A histidine sits at the end of a helical stretch in the phage gp6-like head-tail connector protein from Bacteroidales, with an arginine close by and a patch of leucines, alanines and prolines alongside. This surface is the target site, and the binder is a nanobody.

The target sequence: MELPISLELAKAHLRVGDSSHDDELIAAKLEMAFGVAEDATNRTLRTMSVDELPPAVCAAILLILGTLYDNESDNVVGRSVSELSLTAEKLLLPWRITPYGDV

The starting nanobody: QWQLVESGGGLVQAGGSLRLSCTASGFTFSDNFTGWYRQTAGNEREWVAFITFGGIPLYADSVKGRFTISRDNAKNTVYLQMNSLKPEDTAVYYCATVPDEDVEDVELGFYWGQGTPVTVSS

The two are predicted to dock like this:
């Protein structure tokens, strides 16, 4: 299943240039970043089309990816992933679904 | 301190063109998601186009093929070229950027300009 954020866009955000050295790591971290955003919004985001994914959510997922990539360790990821930046939280908040459908 | 200044709005006939500009001070666009939302009275803002790191554009379906977003880093300016304008493009157009750190005046995660009105007459 193709994510609505391409590996090319993820690599551009991380500024890794033309290197393919970290492609598998970046793809895995991108999947994790989607998981964090999905937990924060209570939405299934990874199956959206590119046109359906709001730019604010795209930006938040990329910010989360940057945090995950900067840590460079699977052992640290659990703690870093559980704490969103204030910017990422603010980007995701309008898209959060609550049990009562609050906006 | 951060400022975004939009320009280029106005009145245009259907089928016409306008170019919106958004110039930043206090930061550079090269490190930010920056783009455009639009809003009609009584409605929520809807996204139009964004440009990412590396210059990759994103467009809403309603504007694909008609609008083009671009960035001029030397002028610290993001442009929205709007061609083949339709009456339904009438709105206030807002420049929006994702800050790279927490700033006080963000709304919905974006720092916003004041908006520039665009009216497309039939």
């Amino acid at each position: 299943m193709e994510l609505p954020i391409s590996l090319e866009l993820a690599k551009a955000h991380l500024r890794v240039g033309d290197s393919s050295h970290d492609d598998e790591l970046i793809a895995a971290k991108l999947e994790m970043a989607f998981g964090v955003a999905e937990d924060a919004t209570n939405r299934t985001l990874r199956t959206m089309s590119v046109d359906e994914l709001p730019p604010a959510v795209c930006a938040a997922i990329l910010l989360i990816l940057g945090t995950l990539y900067d840590n460079e360790s699977d052992n640290v990821v659990g703690r870093s992933v559980s704490e969103l930046s204030l910017t990422a939280e603010k980007l995701l908040l309008p898209w959060r679904i609550t049990p009562y459908g609050d906006v | 301190q951060w400022q975004l200044v939009e320009s280029g709005g106005g009145l245009v006939q259907a089928g016409g063109s306008l170019r919106l500009s958004c110039t930043a001070s206090g930061f550079t666009f090269s490190d930010n998601f920056t783009g455009w939302y639009r809003q009609t009275a009584g409605n929520e803002r809807e996204w139009v186009a964004f440009i990412t790191f590396g210059g990759i554009p994103l467009y809403a379906d309603s504007v694909k093929g008609r609008f083009t977003i671009s960035r001029d880093n030397a002028k610290n300016t993001v442009y929205l070229q709007m061609n083949s304008l339709k009456p339904e493009d009438t709105a206030v157009y807002y420049c929006a950027t994702v800050p790279d750190e927490d700033v006080e005046d963000v709304e919905l995660g974006f720092y916003w300009g004041q908006g520039t009105p665009v009216t497309v007459s039939s």

Every structure and binding effect described here is computed, and nothing has been measured. Residues are numbered sequentially along each chain, without an antibody numbering scheme, and belong to the binder unless identified as the target's.

At the start, F33 in CDR1 lies against target C58, A59 and L62. In CDR2, F50 meets target P55, F53 meets target H13, and I56 covers target L9 and A12. CDR3 places V98 on target L91 and F110 on target A56. From the framework, W47 touches target P55, and D61 sits against the similarly charged target D51. Each mutant is made from, and compared with, the best design so far, called the template.

F33R/Y59W/D102N is predicted to bind far worse. In the template, F33 covers a nonpolar patch, Y59 only grazes target D51, and D102 has no stable partner. The mutant cannot be placed reliably on the target. Putting a charged arginine against target C58, A59 and L62 is a plausible cause, though the other replacements may contribute.

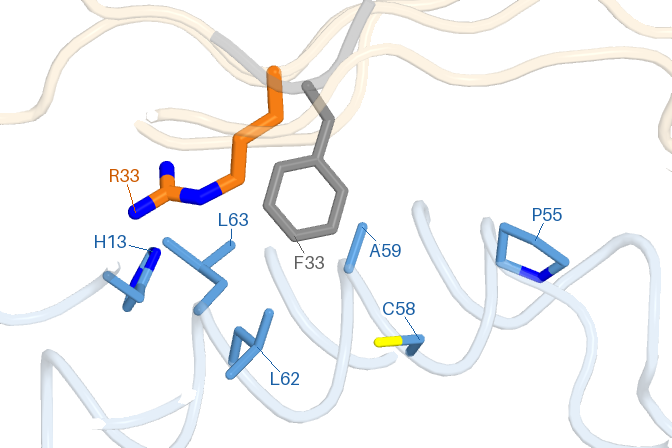
F33R near target C58, A59 and L62, with the old side chain in gray, the new one in orange and target residues in blue. Only one of the repeated predictions is pictured each time, with dashes for its possible hydrogen bonds; the description keeps to bonds found in a majority of the models.

N32Y/L108D leaves predicted binding about the same, and the template stays. Position 32 in CDR1 makes no lasting contact with either side chain. In CDR3, L108 brushes target P94, while the aspartate rests more fully against it. A hydrophobic side chain therefore seems unnecessary at 108.

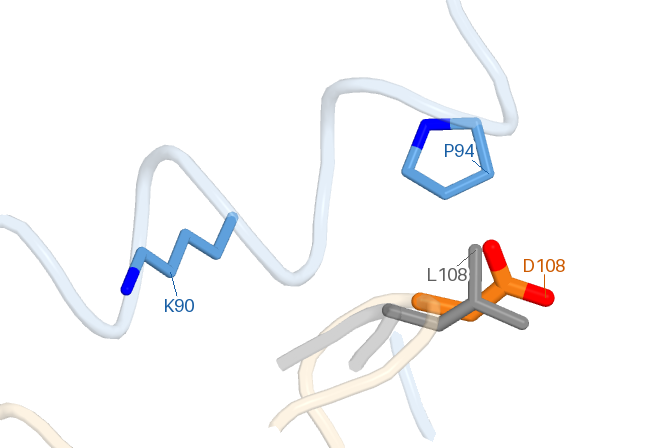
L108D beside target K90 and P94.

For V98A/P99S/G109L, the predicted effect is strongly negative. These CDR3 replacements leave no dependable model of the complex. Alanine may be too short to preserve the contact of V98 with target L91. P99 and G109 touch the target only lightly, but replacing proline and glycine can also change the shapes a loop adopts.

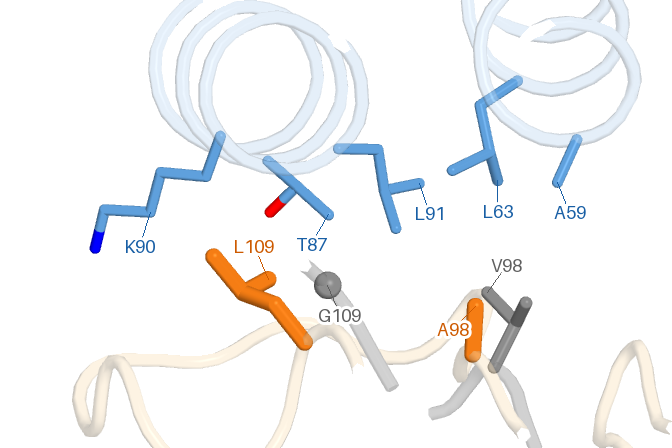
G109L and V98A with target T87, K90 and L91.

F53N/V98Q is also predicted to bind far worse. The phenyl ring on target H13 and the valine on target L91 both become polar amides, and the mutant's position is uncertain. Amides are costly to bury without hydrogen-bond partners, which could matter at either site.

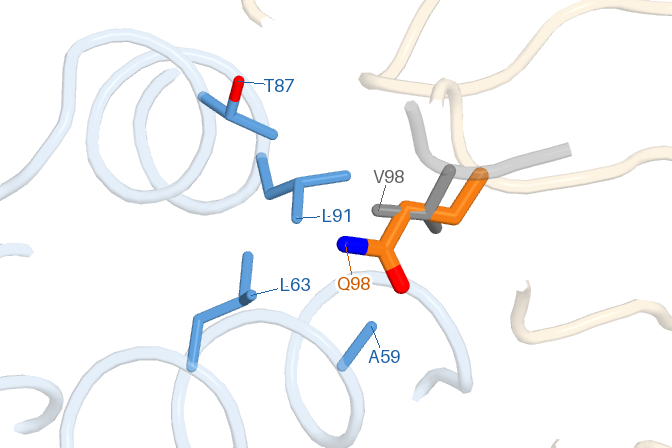
V98Q among target A59, L63, T87 and L91.

With S30Y/T52W/V98Y, predicted binding is essentially unchanged. T52 only skims target L9, whereas W52 lies against target L9, H13 and L62. Y98 keeps target L91 and adds target P55, A56 and A59, while position 30 stays out of contact. The nanobody shifts, gaining among other contacts a salt bridge from D100 to target R15, but F110 leaves target A56. Large aromatics can evidently fit here, yet extra contacts need not bring a net benefit. The mutant is not kept.

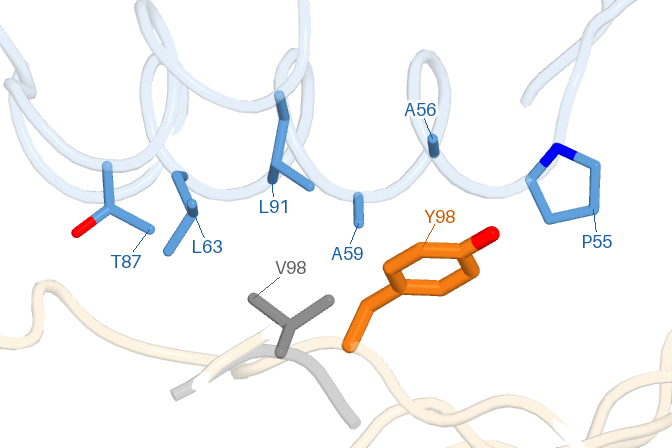
V98Y with target P55, A56, A59 and L91.

The predicted effect of T52I/F110L is negative. Position 52 gives up a hydroxyl near target L9, and position 110 gives up the ring resting on target A56. Leucine may cover that alanine less well, but with no trustworthy structure for the mutant, this remains an inference.

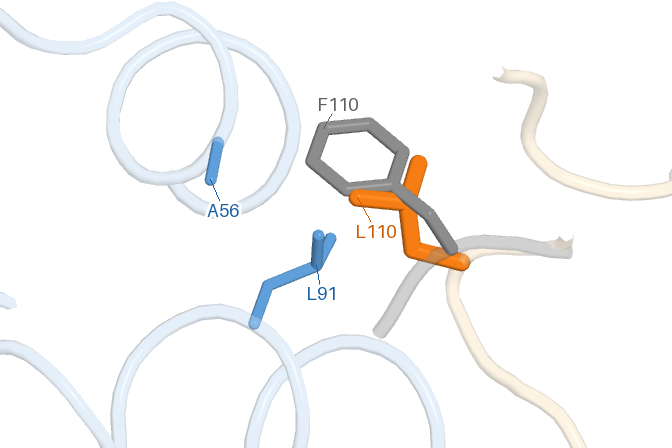
F110L near target A56 and L91, with the mutant overlaid on the template's pose.

F53Y/E101I/F110S is predicted to bind worse, and its placement is unresolved. E101 has no regular contact to lose. Serine removes the ring from target A56, while tyrosine adds a hydroxyl to the ring beside target H13. Either could disturb nonpolar packing.

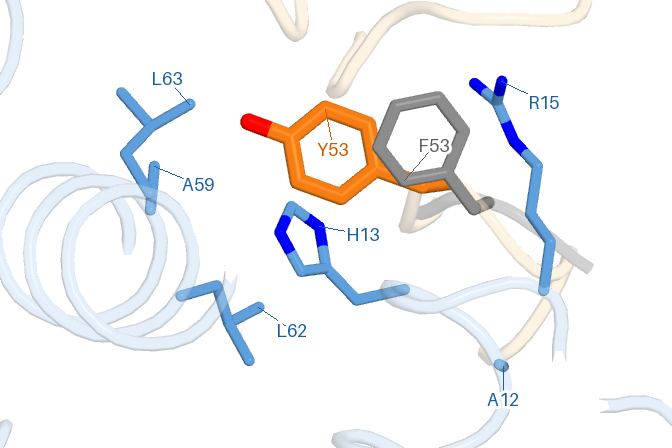
F53Y surrounded by target H13, R15, A59, L62 and L63.

F33L/F53Q likewise has a negative predicted effect. It removes the aromatic rings facing target C58, A59 and L62 and target H13, and no clear binding arrangement emerges. Leucine remains hydrophobic but lacks a broad, flat face, and glutamine is polar. Their separate costs cannot be told apart.

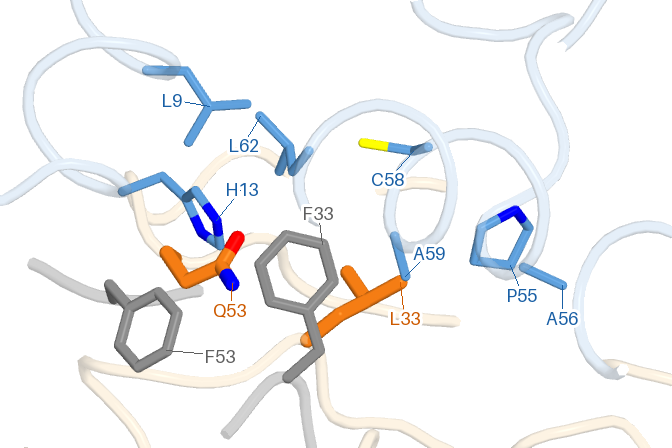
F33L and F53Q with target H13, C58, A59 and L62.

Binding is predicted to be worse for F53N/L108G, whose contacts cannot be assigned with confidence. Losing the ring on target H13 seems more serious than losing the slight touch of L108 on target P94, although glycine could also loosen CDR3.

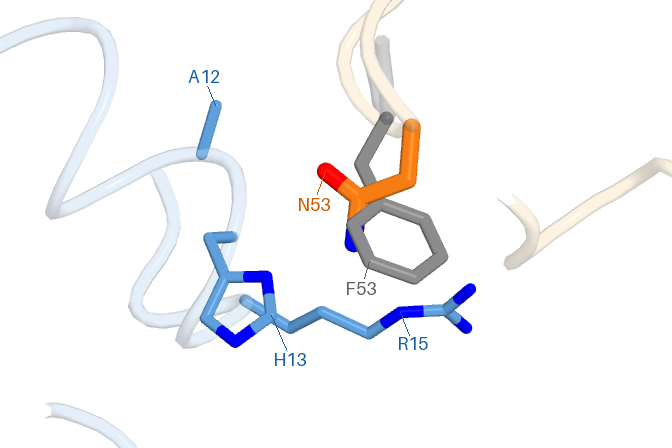
F53N beside target A12, H13 and R15, with the mutant superimposed on the template's pose.

D102M/F110W is predicted to bind much worse, with no settled orientation on the target. Tryptophan may be too bulky for the place F110 occupies on target A56. D102 makes no consistent contact, but methionine removes a charge from the loop and may share the blame.

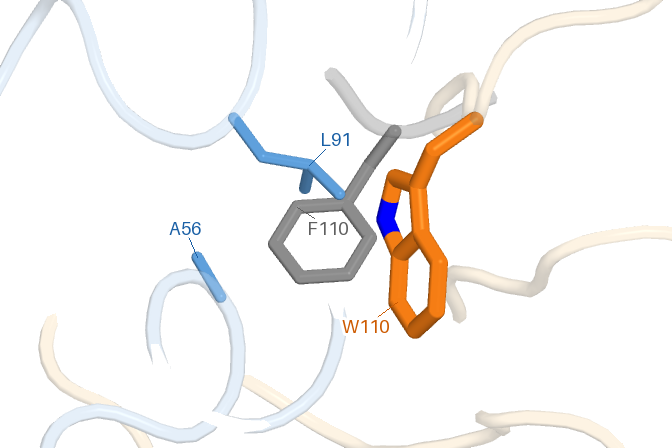
F110W near target A56 and L91, shown in the template's pose.

S30K/D102E is predicted to bind better and becomes the template. Neither position holds a steady contact before or after, so local contacts do not explain the gain. Elsewhere, F53 now reaches target A59 and L63. An indirect improvement in the seating of that ring is possible, but it cannot be traced to either replacement.

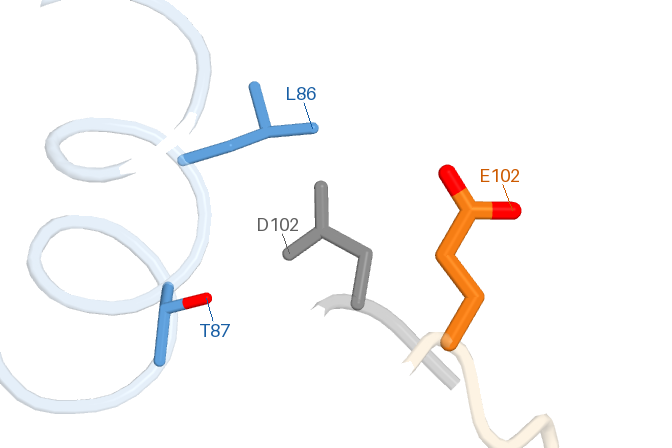
D102E with target L86 and T87.

On this template, F53V/G109L has a negative predicted effect. F53 spans target H13, A59, L62 and L63, whereas valine merely grazes target R15. L109 does press against target K90 and L91, which glycine hardly reaches, and the nanobody moves, drawing F33 and F110 off target P55. The added CDR3 packing apparently fails to make up for the missing ring.

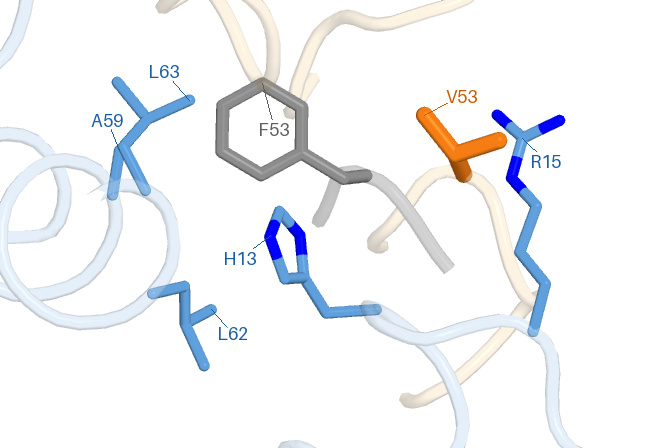
F53V with target H13, R15, A59, L62 and L63.

P57T/L108G is predicted to bind far worse and yields no reliable complex. L108 rests on target P94 in this template, and glycine removes that side chain. P57 has no stable target contact but may brace CDR2. Both replacements give the backbone more freedom, which could make the binding conformation harder to hold.

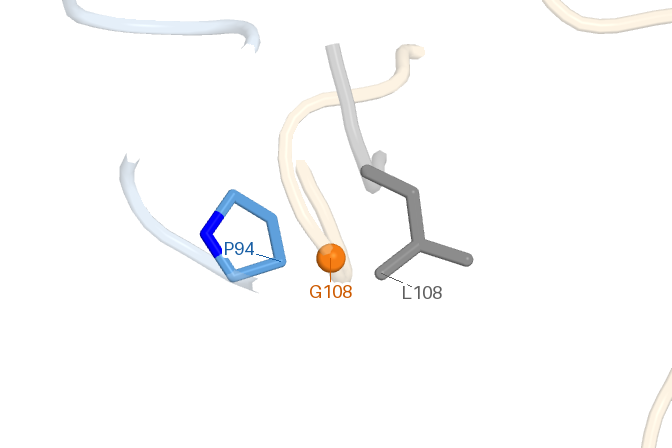
L108G next to target P94.

For I56Y/G109Y/F110Y, the predicted effect is positive, and all three are carried forward. Y56 retains target L9 and A12 and extends to target E8. Y109 turns a glancing contact into packing and a hydrogen bond with target K90. Y110 keeps target A56 while trading target P55 for L91. In addition, T52 meets target L62, and a backbone hydrogen bond links F53 with target R15. Tyrosine plausibly suits places where nonpolar surface borders charged residues, though no single replacement can take the credit.

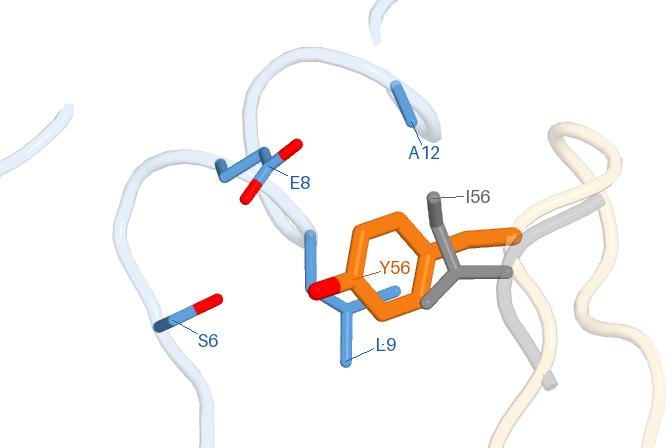
I56Y alongside target S6, E8, L9 and A12.

F53N/Y56V/Y110F has a large negative predicted effect, and the mutant cannot be positioned with confidence. It removes the ring on target H13, A59 and L63 as well as the ring on target E8, L9 and A12. Since earlier templates accommodate F110, the CDR2 replacements are the likelier causes.

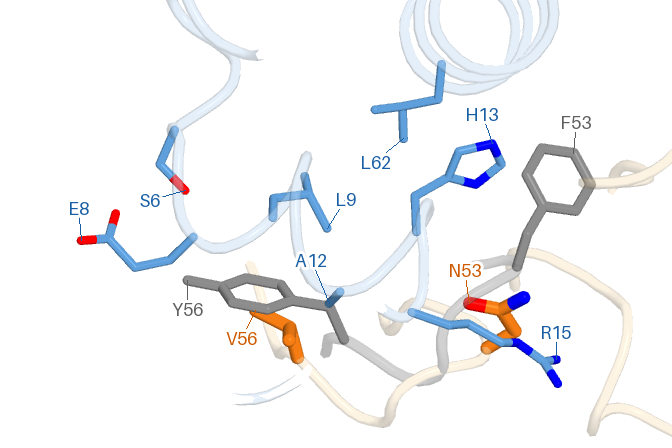
F53N and Y56V with target E8, L9, A12, H13 and R15.

Y59L/D100T is predicted to bind far worse. Y59 only brushes target D51, and leucine loses even that. D100 lightly touches target L63, and threonine makes similarly faint contacts with target H13, A59 and L63. The nanobody shifts, however: T52 leaves target L62, and F53 loses both target H13 and the backbone hydrogen bond with target R15. Residues with little contact of their own may thus help to position others.

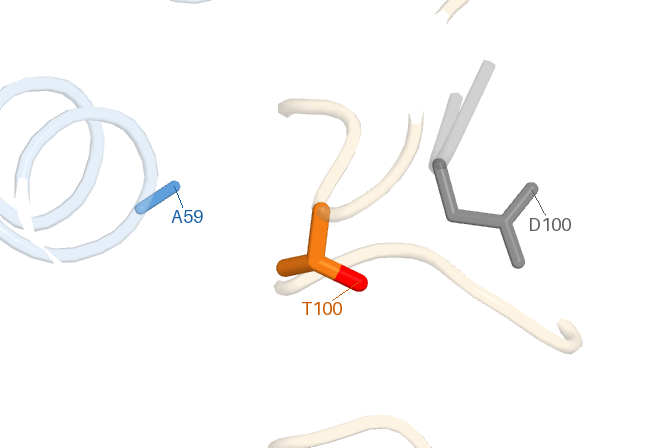
D100T near target A59.

G54V/Y109G is predicted to bind better and takes over as the template. Valine fits against target A12, H13 and R15, which glycine scarcely touches. Restoring G109 gives up the packing and hydrogen bond with target K90, and a salt bridge from D31 to target R15 also disappears. Meanwhile, L108 gains target W95, and Y110 forms a hydrogen bond to the backbone of target A56. Filling the space beside the histidine is an appealing explanation, but the adjustment in CDR3 may matter too.

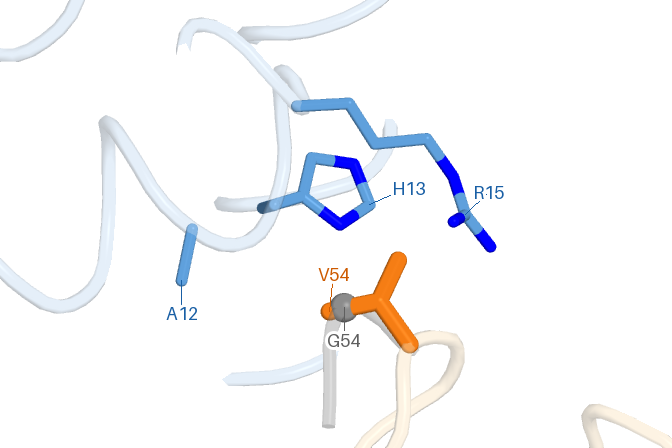
G54V beside target A12, H13 and R15.

The predicted effect of F50L/V54I is strongly negative, leaving no credible bound arrangement. Both replacements look conservative. Yet aromatic rings stack well on proline, so leucine may be a poor substitute against target P55, and isoleucine may crowd the space beside target A12, H13 and R15.

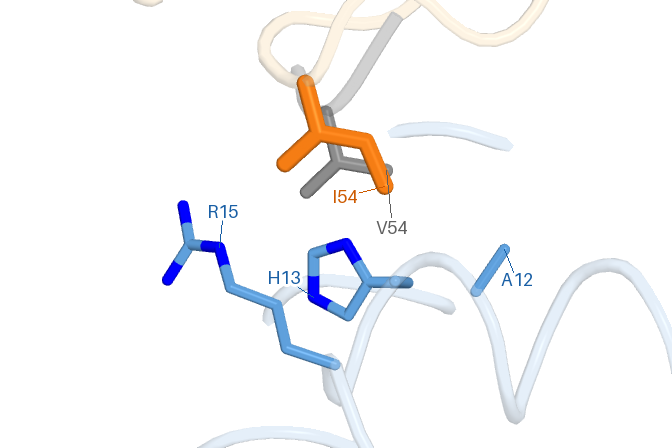
V54I beside target A12, H13 and R15.

F33E/L58W is predicted to bind much worse, and its contacts are uncertain. Glutamate brings a charge to where F33 covers target P55, C58 and A59, recalling the earlier arginine with the opposite sign. Tryptophan may also be too large where L58 meets target L9.

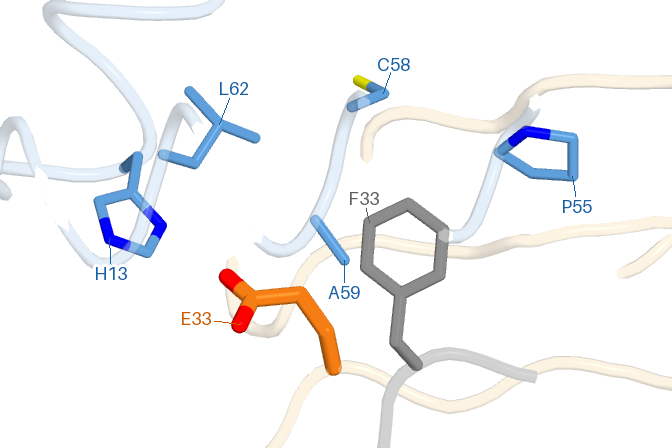
F33E with target P55, C58, A59 and L62.

The best design overall carries S30K/G54V/I56Y/D102E/F110Y and is predicted to bind far better than the start. Its modelled interface is moderately confident.

Its sequence: QWQLVESGGGLVQAGGSLRLSCTASGFTFKDNFTGWYRQTAGNEREWVAFITFVGYPLYADSVKGRFTISRDNAKNTVYLQMNSLKPEDTAVYYCATVPDEEVEDVELGYYWGQGTPVTVSS

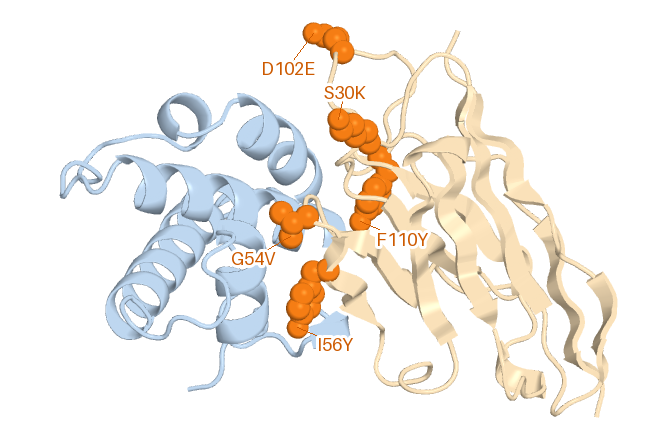
The whole final complex, with the target in pale blue, the binder in pale orange and side chains that differ from the start as orange spheres.

For this target, the predictions favor a binder that lays aromatic rings over the nonpolar surface: F33 on target P55, C58 and A59, F53 on target H13, A59 and L63, and W47 and F50 around target P55. Aliphatic side chains fill in nearby, with V54 beside target A12, H13 and R15, L58 on target L9, V98 on target L91 and L108 on target W95. Tyrosine is favored where it can both pack and form a hydrogen bond, as Y56 does with target E8 and Y110 with target A56. Position 109 can remain glycine, and K30 and E102 are favored as a pair without a clear structural reason.

Because replacements always come in groups, the cautions about individual positions are inferences. The predictions argue against a charge at 33, any tested substitute for F53, loss of the ring at 50, alanine or glutamine at 98, glycine at 108, and leucine, serine or tryptophan at 110. They also suggest care with P57, Y59, P99 and D100, which touch the target little but may support the residues that do. Above all, they favor keeping the central phenylalanines seated and adding well-fitting contacts around them.